A tyrosine on one of the target's helices lay between two helices of the starting binder and touched both. The target was a bacterial KTSC domain-containing protein, and the binder a 94-residue minibinder.

Target sequence: MKMLIAFGLLFSTPLYADEVDSSIYNCTHKDTSLVRQVMITHQYPGCHVTYIKADETGNKTSKVLWRAQKSTNYCDNKGFDFVEETLQKKYGWVCVDDKNK

Starting binder: SEMLELLKKAIEKENIPPPQREILRESVEIAESVEDPKLQAQLLSLISDAEIYAGDGITLEQMRLLKDAVLALARGEISDEEANAFLAEVFKNN

Folding the sequences together gives this model.
Amino acid sequence: MKMLIAFGLLFSTPLYADEVDSSIYNCTHKDTSLVRQVMITHQYPGCHVTYIKADETGNKTSKVLWRAQKSTNYCDNKGFDFVEETLQKKYGWVCVDDKNK
Amino acid sequence: SEMLELLKKAIEKENIPPPQREILRESVEIAESVEDPKLQAQLLSLISDAEIYAGDGITLEQMRLLKDAVLALARGEISDEEANAFLAEVFKNN
Repeated sequence: MKMLIAFGLLFSTPLYADEVDSSIYNCTHKDTSLVRQVMITHQYPGCHVTYIKADETGNKTSKVLWRAQKSTNYCDNKGFDFVEETLQKKYGWVCVDDKNK
Repeated sequence: SEMLELLKKAIEKENIPPPQREILRESVEIAESVEDPKLQAQLLSLISDAEIYAGDGITLEQMRLLKDAVLALARGEISDEEANAFLAEVFKNN
């Protein structure tokens, strides 16, 4: 392992900077070319869920719908419920978890 | 369209104050009157996204602003991108 560990690493590098990990649902609807995404972002110890809309020209708008300061599970539950109950069941979107991207 | 029928059902089932619900009905009626299926889908998506952005509730003023955006988009006075940016601004503090 060729790790660059310099003296003062604990004092001069933000190794303890927030670690960010995201999962994404891509949502489409048969009646339109409009696209929606739901991004569940873990930023230990917290998280947020972002709703992303793309128009036909590729421009995106987004809104953070939920956030938590001390839980990542909160956003997993909120994001999954939003995808299943709101986008899919209420509004007819088909959402796919982008695990292979 | 499936989007239209699902949205009509949703606005009647939601716990929405009567004045706000009436404005939602008017907005859906505007979308229903549009013959272009692409524009109709954009209008229906704009309306459903207001509920999503608002979360727990939409104020009467926010609902009036939503209808203004629906009308402007339906008339071609603004683009879908402009309508969505406006919507995000209306609900930025929700």

That tyrosine, target Y91, met binder L6, S48 and E51. On the target's strands, R36, Y51 and K53 gathered around binder D49. Every structure and outcome here was computed, and none was measured in a laboratory. Each step made one change to the binder and compared the variant with the reference, the best design up to that point.

## Step 1: L7F

Given L7F, the variant was expected to bind less well than the reference. In helix 1, leucine had only grazed target Y91, whereas phenylalanine packed against it. However, binder L6 lost its contact with Y91, and binder I52 lost target T86, so the ring may have displaced useful packing.

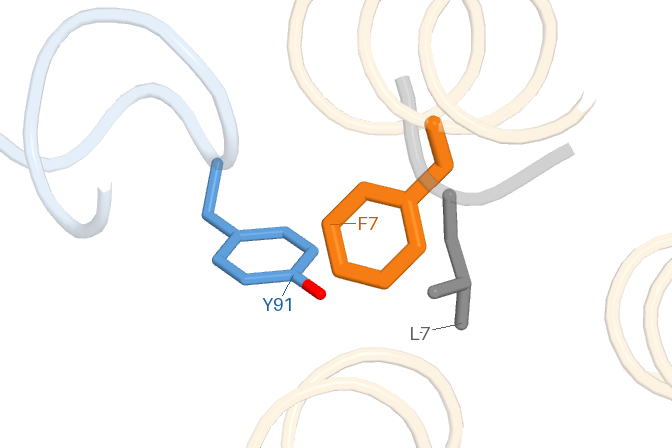
L7F beside target Y91, with the old side chain in gray, the new one in orange and the target residue in blue. Here and below, any dashes link polar atoms that lie close in one sampled model; the discussion ignores those that don't recur across predictions.

## Step 2: E14D

The E14D change increased the binder's predicted affinity and was carried forward. This loop position formed a salt bridge with target K90 both before and after, while binder M3 gained contact with target T32. Aspartate is one carbon shorter and may have held the same charge pair with less flexibility to give up.

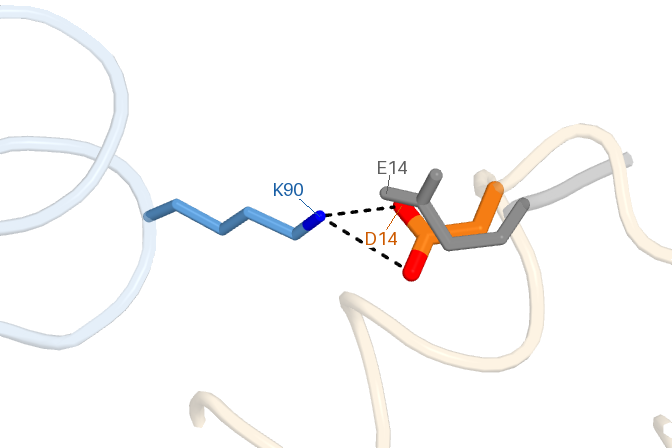
E14D beside target K90.

## Step 3: A85E

When A85E was modeled, the complex was destabilized. Neither residue at this helix 5 position touched the target consistently, and although binder E81 gained packing against target N59, the contacts did not explain the decline.

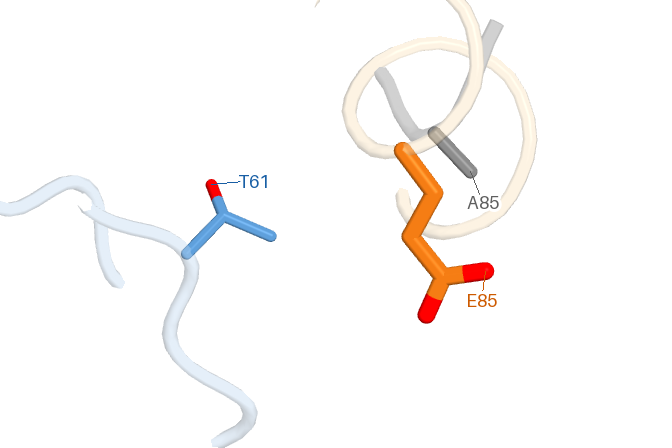
A85E with target T61.

## Step 4: L7F alongside D14

With L7F tried on the updated reference, the variant was again expected to fall short in binding. Leucine now already rested against target Y91, so phenylalanine added no new partner. Binder M3 lost contact with target D31 and T32, again suggesting that extra bulk disturbed helix 1.

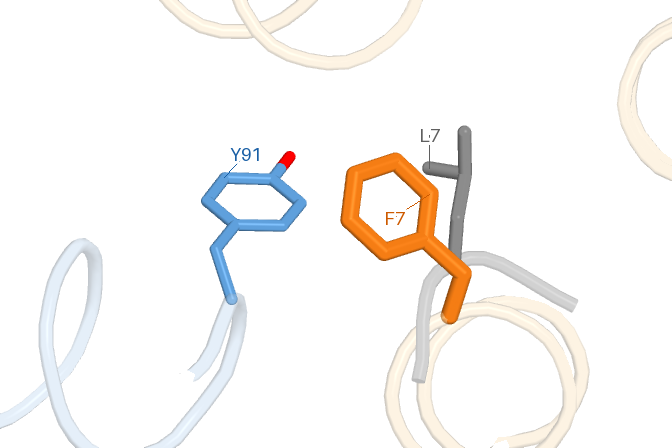
L7F next to target Y91.

## Step 5: Y53V

The Y53V change lowered predicted affinity. From helix 3, the tyrosine had spanned target Y51, K53 and K63, but valine reached only K63. Binder E51 also lost its salt bridge to target K90, and binder I52 lost target L65. A broad ring probably covered these strand residues better than a short branch could.

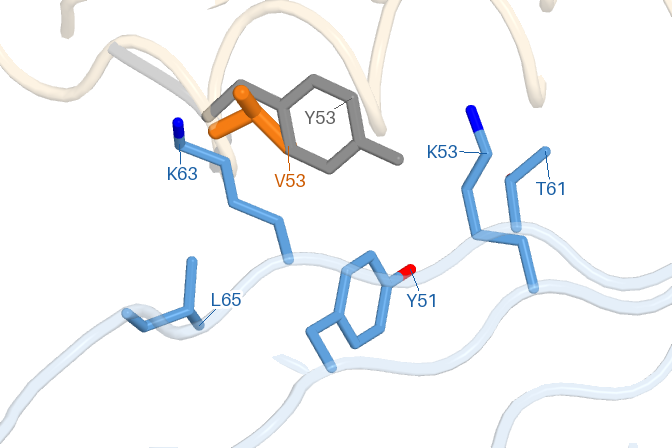
Y53V among target Y51, K53, T61, K63 and L65.

## Step 6: E2N

Modeling E2N gave a less stable complex. Asparagine in helix 1 kept the packing against target K30 and the backbone hydrogen bond to target D31, but lost the K30 salt bridge. That attraction apparently mattered more than relief from the nearby negative charge of D31.

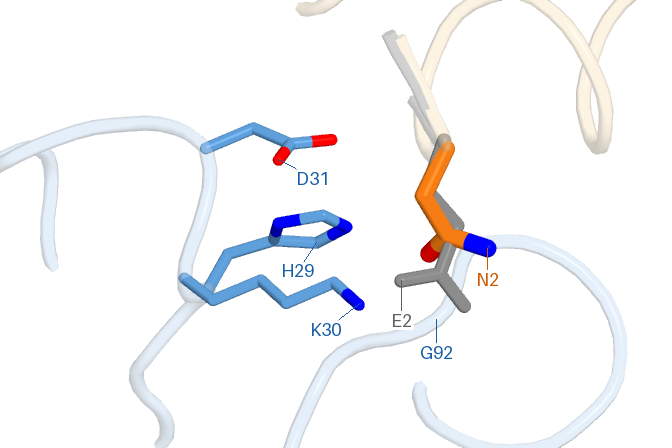
E2N with target H29, K30, D31 and G92.

## Step 7: D49E

Given D49E, predicted binding fell far short of the reference. In helix 3, aspartate had formed salt bridges with target R36 and K53 and a hydrogen bond with target Y51. The variant could not be placed reliably on the target. Since the charge was unchanged, this network probably depended on side-chain length.

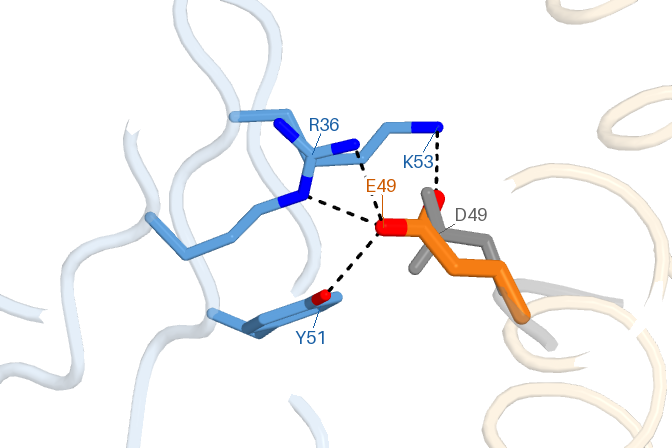
D49E with target R36, Y51 and K53.

## Step 8: S48I

The S48I change raised predicted affinity, and the variant became the reference. Both side chains packed against target Y91 from helix 3, but isoleucine offered the ring more nonpolar surface. This plausibly outweighed the losses elsewhere, which included the salt bridge from binder E51 to target K90 and the contact of binder I52 with target Y91.

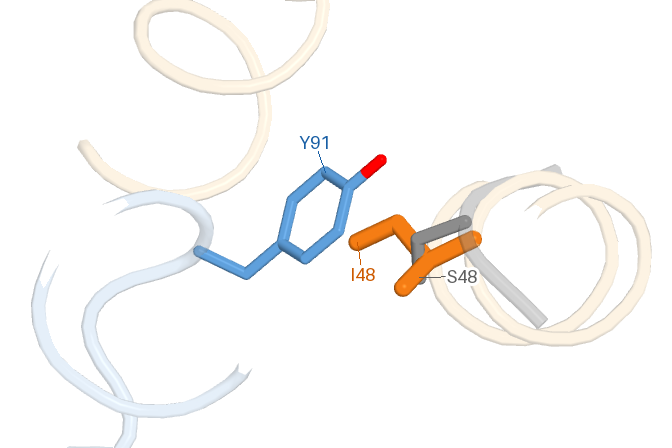
S48I beside target Y91.

## Step 9: R64Q

When R64Q was modeled, the complex was essentially unaffected. Neither side chain made a lasting target contact from helix 4, which fitted the neutral result. The reference kept R64.

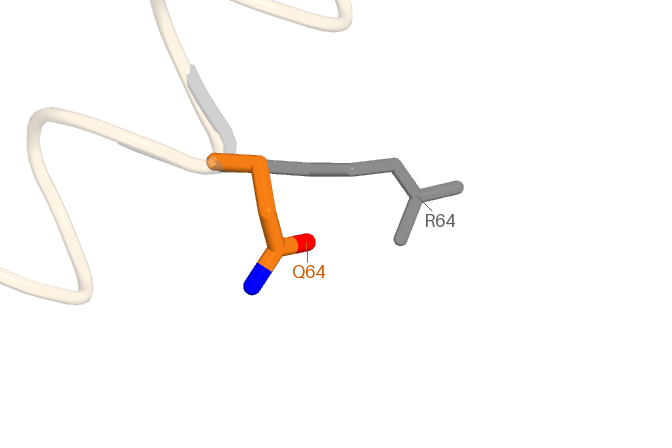
R64Q, with no target residue near enough to draw.

## Step 10: F91P

With F91P, the variant was expected to bind more weakly than the reference. In helix 5, a backbone hydrogen bond to target K63 gave way to simple packing. Binder I52 also traded contact with target Y51 for target T86 and Y91. Proline restricts the backbone and lacks an amide hydrogen, either of which might have cost the bond.

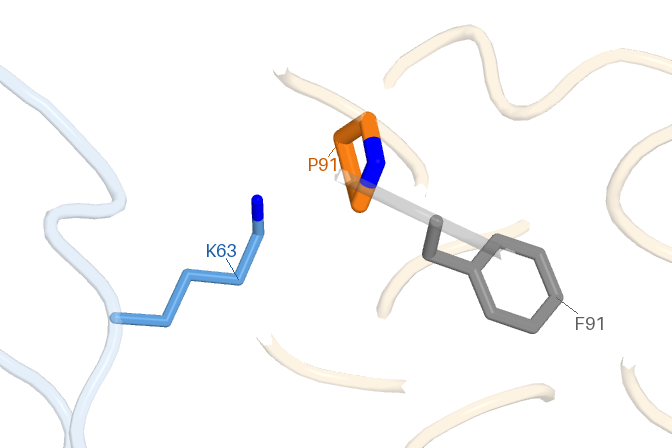
F91P beside target K63.

## Step 11: A88L

The A88L change increased computed affinity and joined D14 and I48 in the reference. Alanine in helix 5 had made no consistent target contact, whereas leucine reached target K63. Lysine has a long hydrocarbon stem beneath its charge, which likely suited a nonpolar neighbor.

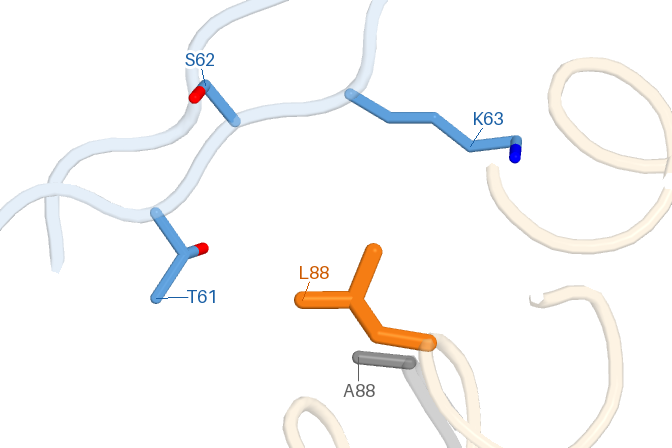
A88L with target T61, S62 and K63.

## Step 12: F86E

When F86E was modeled, the complex was strongly destabilized. Neither residue at this helix 5 position held a target contact, so the interface offered no direct explanation. Phenylalanine may have supported the binder's own core, where a charge would be costly.

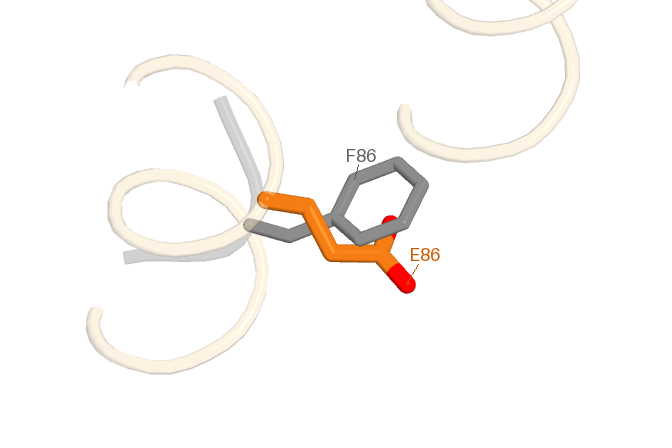
F86E, with no target residue within drawing range.

## Step 13: L6D

Given L6D, the variant was expected to roughly equal the reference in binding. Leucine in helix 1 had leaned on target Y91, while aspartate only brushed target K90, Y91 and G92. Binder A10 gained contact with Y91, perhaps compensating. The reference kept L6.

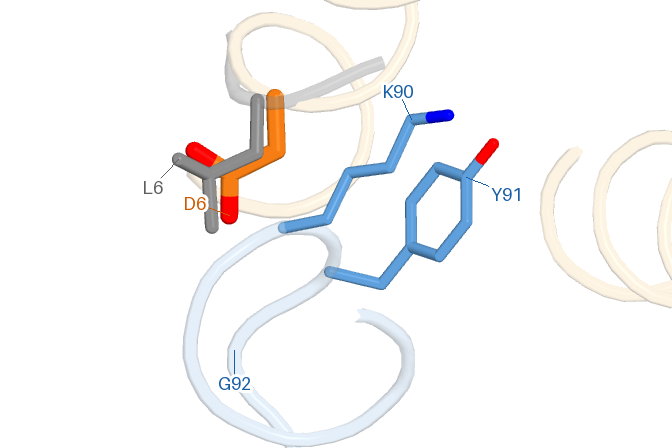
L6D with target K90, Y91 and G92.

## Step 14: K92S

The K92S change left predicted affinity about the same and was not kept. Both residues merely skimmed target K63 from a loop, suggesting that neither side chain contributed much.

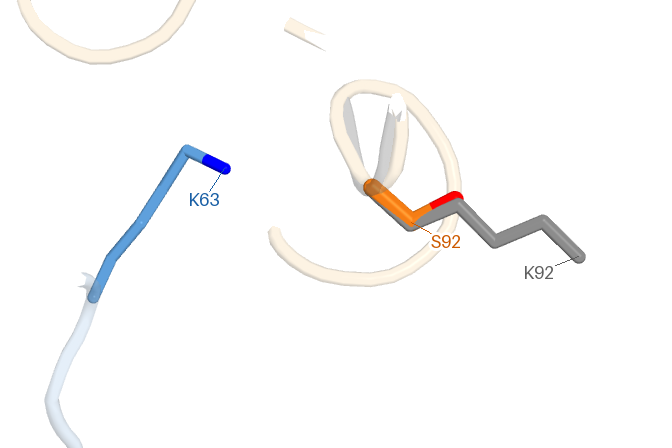
K92S near target K63.

## Step 15: S45Q

With S45Q, the modeled complex was destabilized. Serine in helix 3 had scarcely reached target R36, while glutamine formed hydrogen bonds with target T32 and R36 and packed against T32. These gains did not explain the result, though new hydrogen bonds do not always repay the cost of shedding water and fixing a flexible side chain.

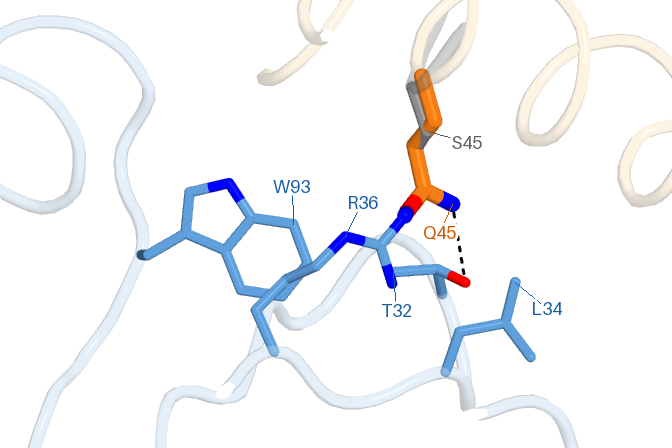
S45Q with target T32, L34, R36 and W93.

## Step 16: I48K

Given I48K, the variant was expected to bind far less well than the reference. Isoleucine had lain against target Y91, but with lysine no dependable binding arrangement emerged. This largely nonpolar patch had accommodated serine and favored isoleucine, so burying a charge was the likely problem.

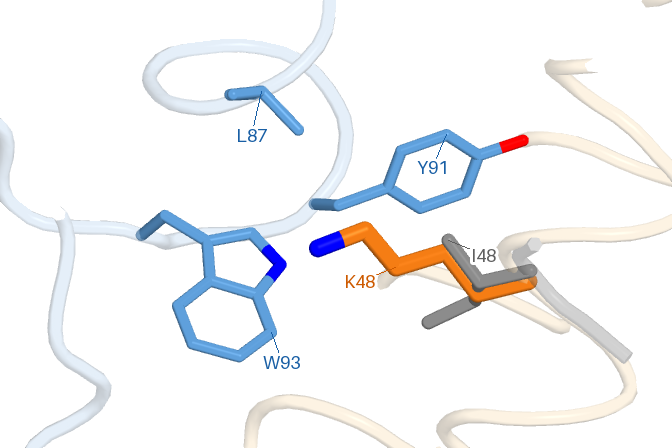
I48K laid onto the earlier design's pose, with target L87, Y91 and W93.

## Step 17: N94W

The N94W change sharply decreased predicted affinity. The terminal asparagine had lightly touched target K63, and tryptophan found no steady partner. Contacts gained elsewhere, including a hydrogen bond from binder Y53 to target K53, left the large drop unexplained.

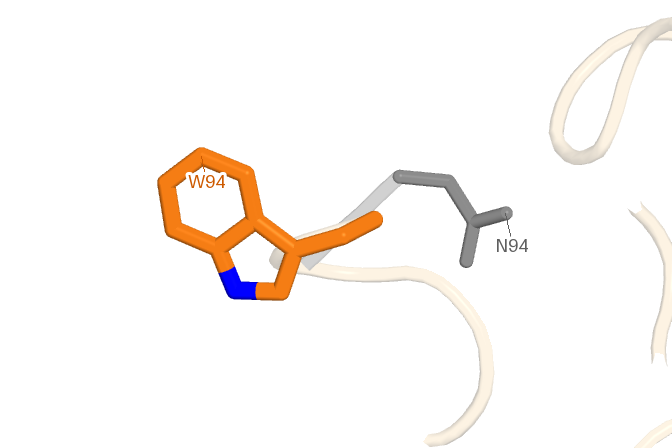
N94W, with no target residue close enough to show.

## What the target wanted from a binder

The best design carried E14D, S48I and A88L. It was predicted to bind far better than the starting design, with a confidently modeled interface.

Final binder: SEMLELLKKAIEKDNIPPPQREILRESVEIAESVEDPKLQAQLLSLIIDAEIYAGDGITLEQMRLLKDAVLALARGEISDEEANAFLLEVFKNN

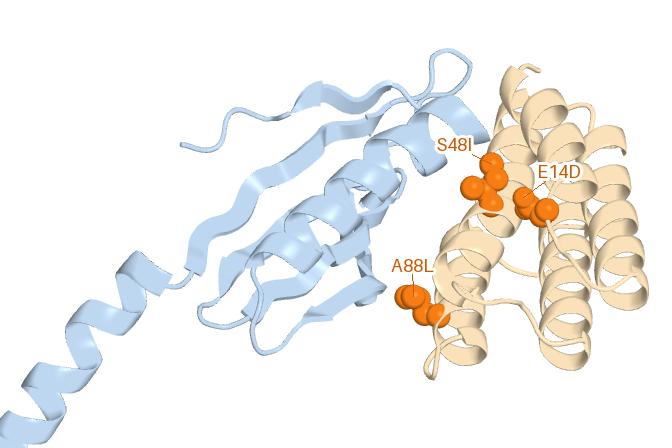
The whole final complex, with the target in pale blue, the binder in pale orange and side chains that differ from the start as orange spheres.

The predictions favored an interface centered on binder helix 3. It called for aspartate at position 49 against target R36, Y51 and K53, a nonpolar side chain such as isoleucine at 48 against target Y91, and tyrosine at 53 across target Y51 and K63. Binder I52, never varied, packed against target Y51, L65 and F82.

Around that center, they favored acidic partners for the target's lysines, with binder E2 facing target K30 and the short D14 facing target K90. Target K63 was best served by leucine at binder position 88 and a backbone hydrogen bond from binder F91.

Within the binder, the predictions argued most strongly against lengthening D49, placing lysine at 48 or glutamate at 86, and ending the chain with tryptophan. They also disfavored added bulk at 7 or 45, asparagine at 2, valine at 53, glutamate at 85 and proline at 91. Extra contacts alone were no guarantee of better predicted binding.